Engineer: The target is a C-type lectin domain-containing protein from Calyptratae, possibly just one domain of it.

Target sequence: MAGSLFNFKWVVILLAIIKVTKGTPHDKWQKVDEAGKIFIEQEQKFTWFEANNECAVRNMTLIAVDTFEKNQVIDSLLRKKFHVSPNLWIGGSDLDQEGKFIWTSTGKMFDFTNWQHQQPDNSKNEGHCVHYRINSDFEWNNAPCWRKMGFICEEN

Starting minibinder sequence: MSDFFAPTTLKEYRKMLKKLKELIKNLKNLVENAGANPLPLKIIKKAYARLLKEYKEKKKENKKTGKKDDQ

Here is the predicted structure of the unmutated complex.
């Protein structure tokens, strides 16, 4: 067997193995031990409202990252999946009462937070929905709810 | 002025109102039949009401500054 032909064959096999081991077809679903399953959509095609619908039709809800411990788990998972933070909607908003952020799925006011630079919040009817901010250190920002982003769902 | 409102045409407003209405229907079903938390439904209903008000105001504006009303 010619050595150069053997080298090309092994490179092709290795690339195929890498694709299979990375779980390319089903990488949107992640299992989180005590938090259950999450669903991550990275395509930037959904408003915050559409993201709510996408979670609801999957019997899920936009994620509430409402404790330090939950944040550590989700942060670790996102860093394994992404080199840089993408824009991903999560379940926080102040649409019910401006300036008062709540987790939509639980009704709890924000206590634990991971804001990228907390704003004073009278942002003039802007920034009513919460997301992981692109090119941040997996920190949150508030943005207009009609912007198109990816999203994270959690089990009900 | 910031562009909280992605829609700029009456057609775009109608599309967004339809999408919100579909979400409200799904959430109503979950609240009524699965005991889900009603707060997401309440919040999204408020967003729908705001968008509907804006749509009506833009429709009224277009009527005054544009053509005689055929709508």
């Amino acid at each position: 067997m010619a050595g150069s032909l053997f080298n090309f064959k092994w490179v092709v096999i290795l690339l195929a193995i890498i694709k299979v081991t990375k779980g390319t077809p089903h990488d949107k679903w992640q299992k989180v031990d005590e938090a259950g399953k999450i669903f991550i959509e990275q395509e930037q095609k959904f408003t915050w409202f559409e993201a709510n619908n996408e979670c609801a039709v999957r019997n899920m809800t936009l994620i509430a990252v409402d404790t330090f411990e939950k944040n550590q788990v989700i942060d670790s998972l996102l860093r394994k999946k992404f080199h840089v933070s993408p824009n991903l909607w999560i379940g926080g908003s102040d649409l019910d009462q401006e300036g008062k952020f709540i987790w939509t799925s639980t009704g709890k006011m924000f206590d634990f937070t991971n804001w990228q630079h907390q704003q004073p919040d009278n942002s003039k009817n802007e920034g009513h929905c919460v997301h992981y901010r692109i090119n941040s250190d997996f920190e949150w920002n508030n943005a207009p709810c009609w912007r198109k982003m990816g999203f994270i769902c959690e089990e009900n | 002025m910031s562009d909280f409102f992605a829609p700029t045409t009456l057609k775009e407003y109608r599309k967004m109102l339809k999408k919100l209405k579909e979400l409200i229907k799904n959430l109503k079903n979950l609240v009524e039949n699965a005991g889900a938390n009603p707060l997401p439904l309440k919040i999204i209903k408020k967003a729908y009401a705001r968008l509907l008000k804006e749509y009506k105001e833009k429709k009224k504006e277009n009527k005054k500054t544009g053509k005689k009303d055929d709508q």

Analyst: Every structure and outcome here is a computer prediction, and none comes from an experiment.

Engineer: The first candidate changes the binder's alanine 6 to threonine, in a loop where alanine only grazes the target's Trp146. What happens?

Analyst: Predicted affinity is higher, and this becomes the best design so far. Thr6 makes no lasting contact with the target, so the contacts don't explain the gain.

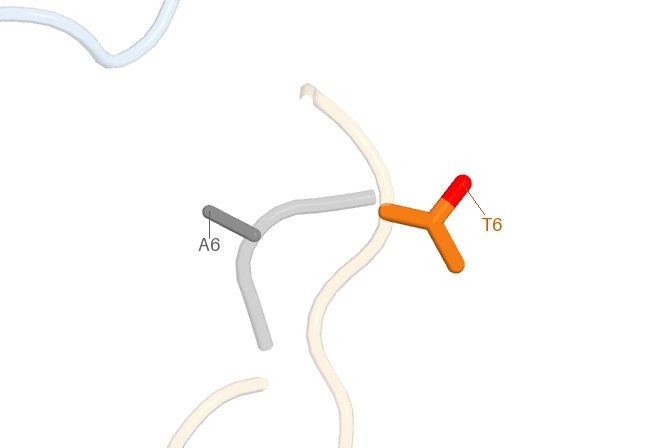
Alanine 6 to threonine, with the old binder overlaid on the new pose, the old side chain gray and the new one orange; target residues, blue in these close-ups, are too distant to appear. These views use one predicted model apiece and draw its polar contacts as dashes; the text follows the consensus of the predictions, so the two can differ.

Engineer: With Thr6 in place, what about isoleucine 44 to arginine? That isoleucine, in the binder's second helix, rests against the target's Phe49 and Asn52.

Analyst: The mutation is predicted to be very harmful. No reliable binding arrangement emerges, perhaps because a long, charged side chain cannot fit where the two surfaces meet.

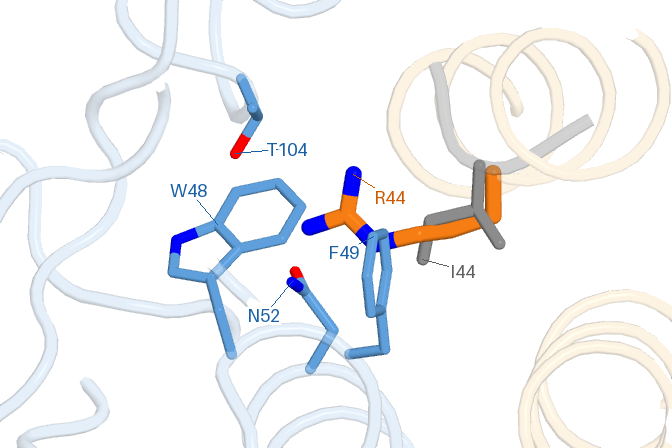
Isoleucine 44 to arginine, overlaid on the earlier pose, with target Trp48, Phe49, Asn52 and Thr104.

Engineer: In the binder's first helix, Leu30 lies against the target's Ala56 and Val57. How does leucine 30 to phenylalanine fare?

Analyst: It is far inferior by the score. The ring reaches the same partners, but binder Ile43 loses touch with target Asp96. Extra bulk against these small residues may disturb how the helices sit.

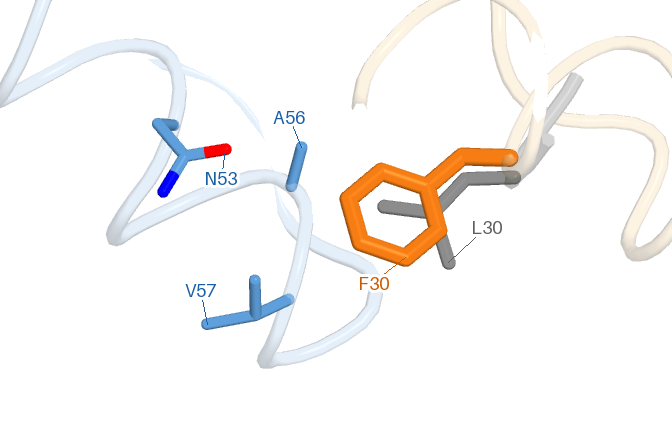
Leucine 30 to phenylalanine, with target Asn53, Ala56 and Val57.

Engineer: And leucine 20 to phenylalanine? In that same binder helix, Leu20 touches both Phe49 and Trp146 on the target.

Analyst: The modelled interaction gets weaker. Phe20 keeps Phe49 but loses Trp146, suggesting that a flat ring cannot span the two aromatics as leucine does.

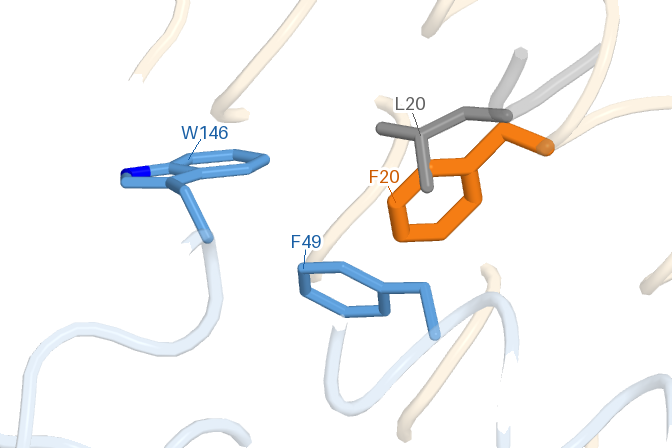
Leucine 20 to phenylalanine, with target Phe49 and Trp146.

Engineer: The binder's Leu51, in the second helix, also leans on target Trp146. What does leucine 51 to isoleucine do?

Analyst: Predicted affinity is much lower. Ile51 only brushes target Leu95, and the binder shifts. Its Thr8 gains hydrogen bonding to target Glu126, but its Leu20, Leu23 and Ile43 part from target Trp146, Phe49 and Leu95, respectively. Branching nearer the backbone probably spoils the hydrophobic fit.

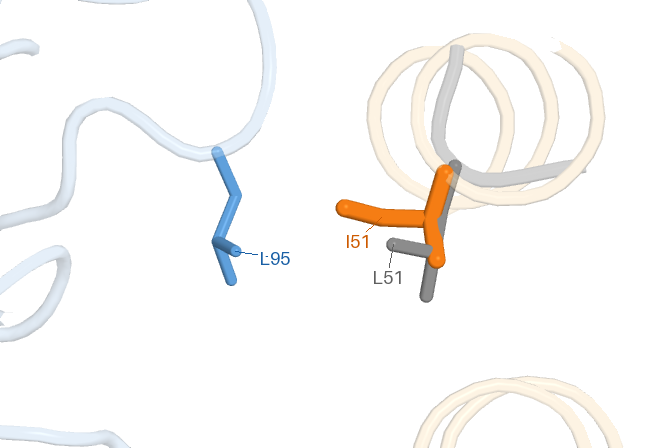
Leucine 51 to isoleucine, with the old binder overlaid on the new pose and target Leu95 drawn.

Engineer: Lys19, in the binder's first helix, forms a salt bridge with target Glu50. Suppose we change lysine 19 to asparagine.

Analyst: That candidate is greatly inferior by the score. Asn19 hydrogen-bonds to Glu50, but the pose moves, and binder Leu23 replaces Ile44 against target Asn52. A short, neutral amide seems a poor substitute for lysine's reach and charge.

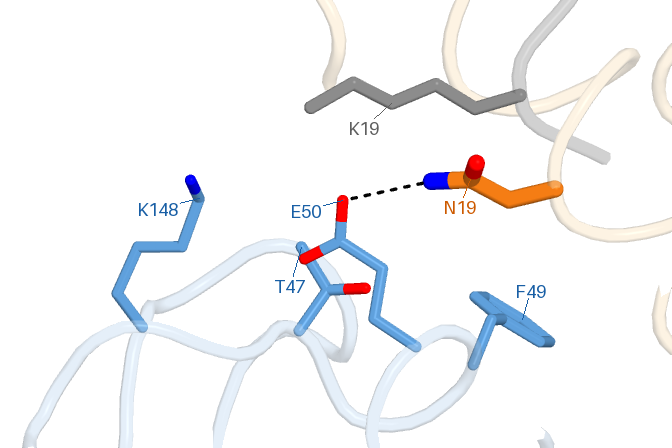
Lysine 19 to asparagine, with target Thr47, Phe49, Glu50 and Lys148.

Engineer: Back at the binder residue resting on target Phe49 and Asn52, what about isoleucine 44 to asparagine?

Analyst: The modelled interaction gets much stronger, making this the best design so far. Asn44 only skims target Trp48, Phe49 and Asn52, yet contacts appear elsewhere. Binder Phe5 settles against target Arg147, the backbone of binder Leu23 hydrogen-bonds to target Asn53, and binder Arg50 hydrogen-bonds to target His128. A compact polar residue may let the whole binder seat better, which would also fit the result with long arginine.

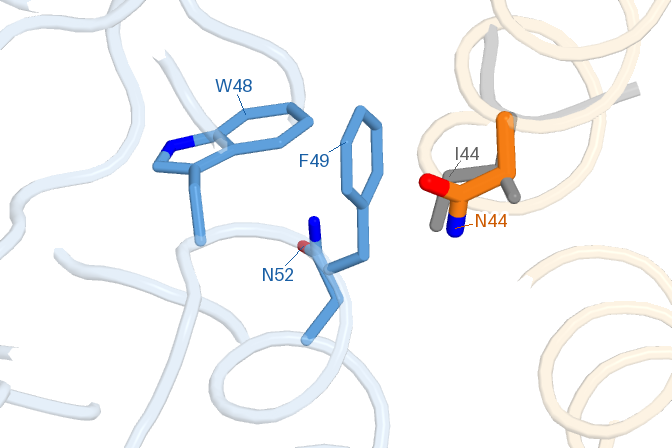
Isoleucine 44 to asparagine, with target Trp48, Phe49 and Asn52.

Engineer: Building on Thr6 and Asn44, take methionine 16 to arginine. This methionine, in the binder's first helix, lies against target Trp146.

Analyst: Predicted affinity drops. Arg16 still meets Trp146, and binder Asn37 and Leu51 gain contact with target Thr61 and Trp146, but the hydrogen bond from binder Arg50 to target His128 disappears. The tryptophan may prefer a nonpolar neighbour.

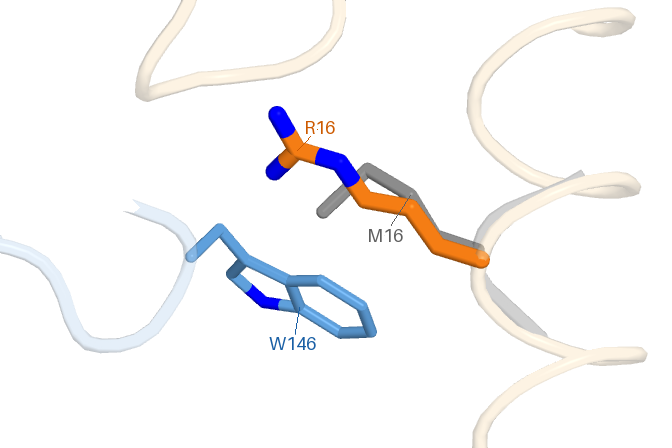
Methionine 16 to arginine, with target Trp146.

Engineer: Binder Leu23, also in the first helix, touches target Phe49, Glu50 and Asn53, with a backbone hydrogen bond to the last. How does leucine 23 to tyrosine compare?

Analyst: It is predicted to be very harmful. Tyr23 keeps those neighbours and hydrogen-bonds to Glu50, but the backbone bond goes, as does binder Lys19's salt bridge. The larger side chain probably displaces lysine from the glutamate.

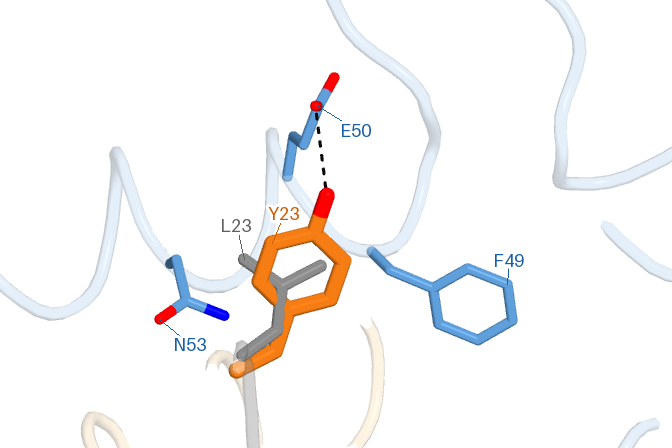
Leucine 23 to tyrosine, with target Phe49, Glu50 and Asn53.

Engineer: In the binder's N-terminal loop, Phe5 sits against target Pro144 and Arg147. What comes of phenylalanine 5 to glycine?

Analyst: The candidate is inferior by the score. Gly5 hardly reaches target Trp146 and Arg147, and binder Ile43 leaves target Thr104. New contacts, including a salt bridge from binder Lys42 to target Asp96, apparently cannot make up for the missing ring.

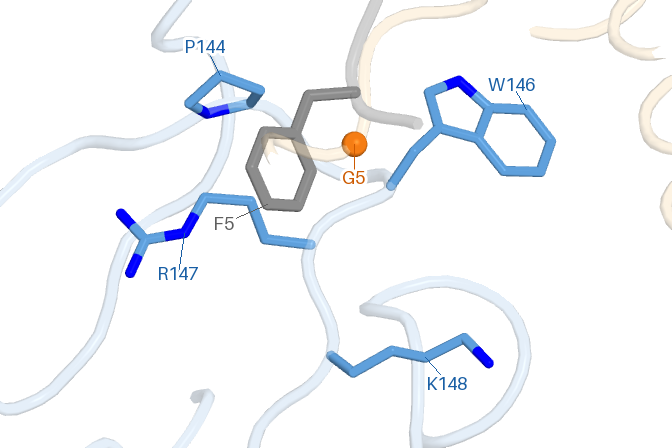
Phenylalanine 5 to glycine, with target Pro144, Trp146, Arg147 and Lys148.

Engineer: What about glutamine 71 to glutamate, at the binder's C-terminus, where glutamine has no stable target partner?

Analyst: The mutation is predicted to be harmless, with essentially no change, and the best design so far keeps glutamine. Glutamate finds no partner either, so its charge probably matters little here.

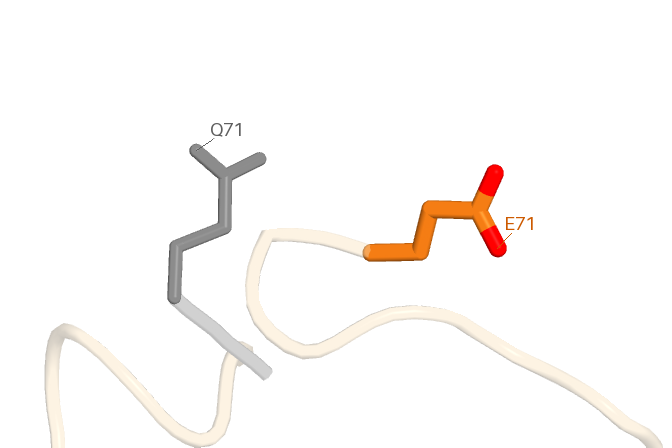
Glutamine 71 to glutamate, with the old binder overlaid on the new pose and no target residue near enough to draw.

Engineer: The binder's Phe4, in the N-terminal loop, makes only glancing contact with target Trp146. And phenylalanine 4 to proline?

Analyst: The modelled interaction weakens. Pro4 has no persistent target contact. So little contact is lost that it hardly explains the result, though proline might restrict the loop beside Phe5.

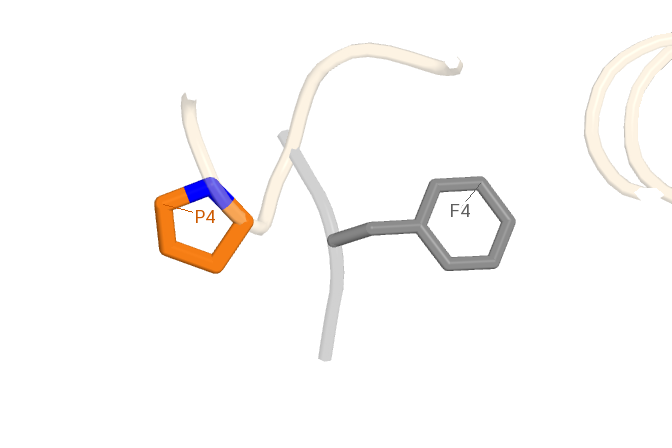
Phenylalanine 4 to proline, with no target residue near enough to draw.

Engineer: Consider phenylalanine 5 to serine, again replacing the binder's ring against target Pro144 and Arg147.

Analyst: Predicted affinity falls sharply. Ser5 only grazes target Pro144, Trp146 and Arg147. Like glycine, it probably offers too little surface, although the contacts don't show why it fares worse than glycine.

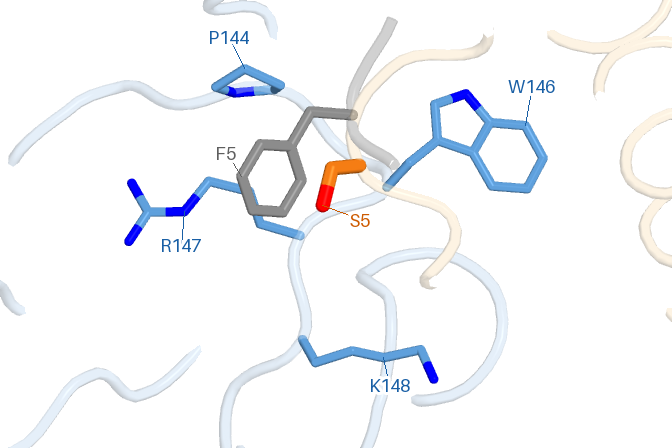
Phenylalanine 5 to serine, with target Pro144, Trp146, Arg147 and Lys148.

Engineer: Where binder Met16 meets target Trp146, how does methionine 16 to glutamine do?

Analyst: By the score, it is far inferior. Gln16 still touches Trp146, and binder Asn26 and Asn44 even gain contact with target Asn53 and Phe49. Since arginine also keeps the tryptophan contact yet fares worse than methionine, nonpolar character likely matters beyond simply reaching the ring.

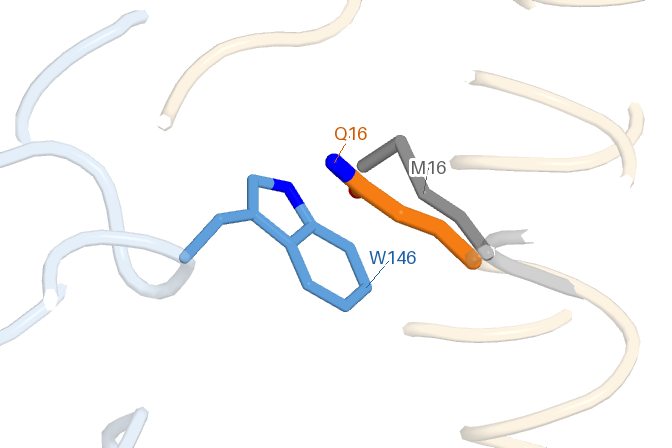
Methionine 16 to glutamine, with target Trp146.

Engineer: What of leucine 20 to isoleucine, where the binder spans target Phe49 and Trp146?

Analyst: The modelled interaction gets much weaker. Like phenylalanine, isoleucine keeps Phe49 and loses Trp146. Binder Pro40 gains target Thr104, but binder Phe5, Ile43 and Ala47 lose target Arg147, Asp96 and Leu95, respectively. Leucine's particular shape seems to count, since both replacements are also hydrophobic.

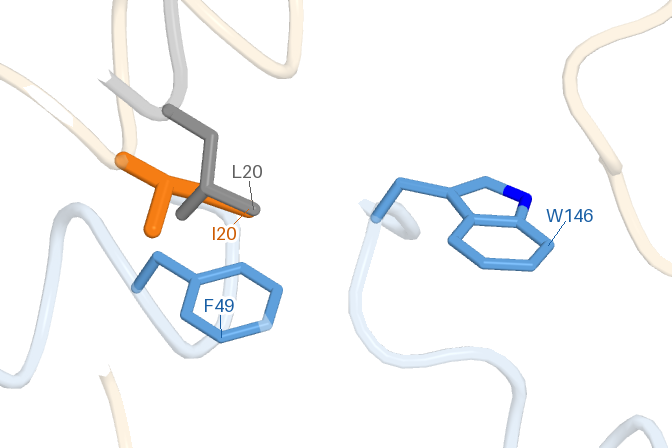
Leucine 20 to isoleucine, with target Phe49 and Trp146.

Engineer: Another candidate takes the binder's phenylalanine 5 to tryptophan, putting a larger ring in place of the one against target Pro144 and Arg147.

Analyst: That is predicted to be highly harmful. Trp5 retains only Pro144, and the binder repositions. Its Leu20 leaves target Trp146, and its Leu23 gains target Asn52 but loses Glu50 and the backbone bond to Asn53. With glycine and serine apparently too small, tryptophan looks too large.

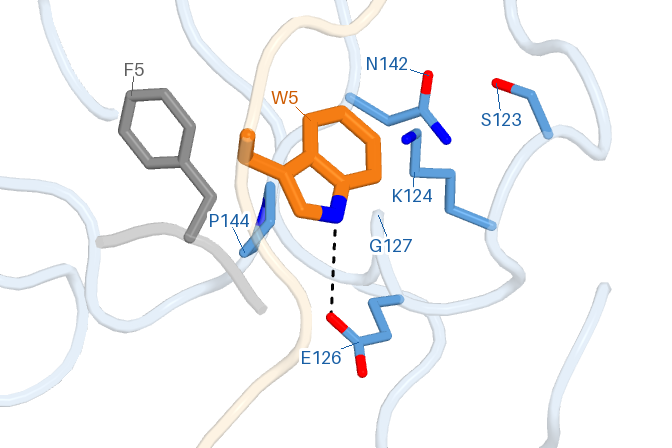
Phenylalanine 5 to tryptophan, with the old binder overlaid on the new pose and target Ser123, Lys124, Glu126, Gly127, Asn142 and Pro144 drawn.

Engineer: Pro40, early in the binder's second helix, lightly touches target Asn52, Thr61 and Thr104. What follows from proline 40 to serine?

Analyst: Predicted affinity is far lower. Ser40 still brushes Asn52 and Thr104, while target Asn53 hydrogen-bonds to binder Asn26 instead of the Leu23 backbone. These modest changes don't readily explain the loss; proline's rigidity may help position the helix.

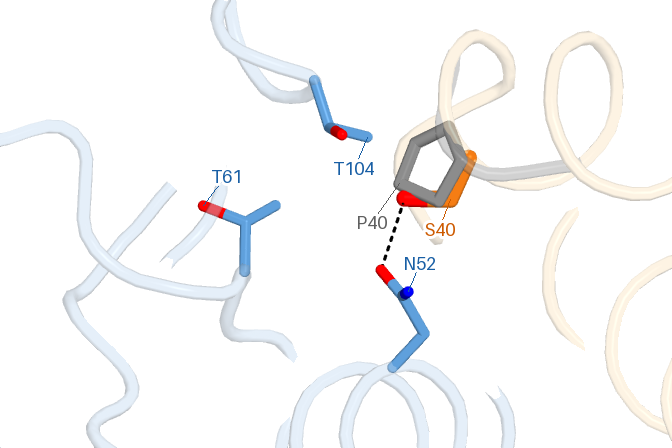
Proline 40 to serine, with target Asn52, Thr61 and Thr104.

Engineer: Further along that binder helix, Ala47 nestles against target Phe49 and Leu95. What about alanine 47 to arginine?

Analyst: The candidate is far inferior by the score, and no dependable pose is found. A site that suits a methyl group probably has no room for a long, charged side chain.

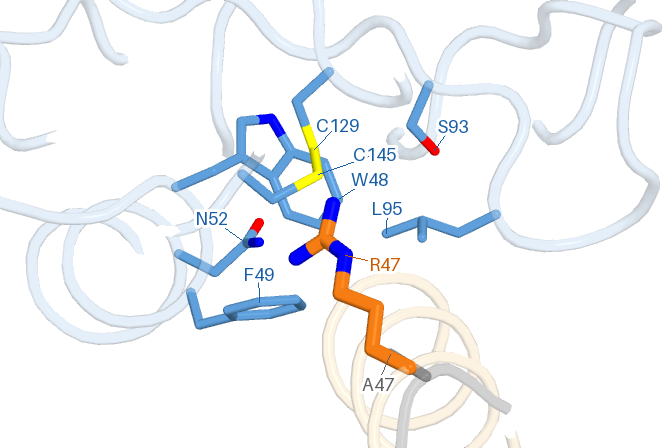
Alanine 47 to arginine, overlaid on the earlier pose, with target Trp48, Phe49, Asn52, Ser93, Leu95, Cys129 and Cys145.

Engineer: Which design comes out best overall?

Analyst: The one combining alanine 6 to threonine with isoleucine 44 to asparagine. Its predicted affinity is much higher than the starting binder's, and its interface is modelled with confidence.

Final sequence: MSDFFTPTTLKEYRKMLKKLKELIKNLKNLVENAGANPLPLKINKKAYARLLKEYKEKKKENKKTGKKDDQ

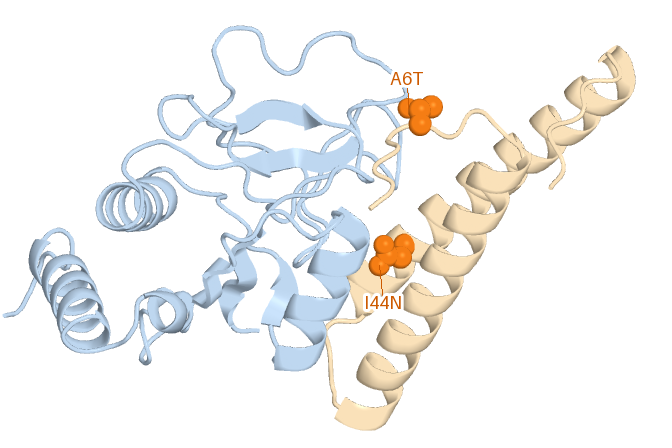
The final complex, with the target pale blue, the binder pale orange and the side chains that differ from the start as orange spheres.

Engineer: So what does this target want from a binder?

Analyst: The predictions favor closely fitted hydrophobic side chains around the target's Phe49 and Trp146. On the binder, that means methionine at 16, leucine at 20 and 23, and a small alanine at 47. They also favor leucine at 30, against target Ala56 and Val57, and phenylalanine at 5, against target Pro144 and Arg147. Position 44 does best with a compact, polar asparagine, and position 19 with a lysine that pairs with target Glu50.

Binder Phe4, Thr6, Pro40 and Leu51 are preferred over the alternatives tried, despite having little or no target contact in the final model. Other binder residues contribute contacts but are untested by mutation. Leu27, Leu39 and Ile43 add packing, Lys46 pairs with target Asp96, Asn37 hydrogen-bonds to the backbone of target Ser105, and Arg50 bonds to target His128 and the Leu95 backbone.

The predictions argue against arginine at binder positions 44 and 47, aromatic rings at 20, 23 and 30, polar residues at 16, and much smaller or larger side chains at 5. Even isoleucine in place of leucine is disfavored at 20 and 51, so shape appears to matter as much as hydrophobicity.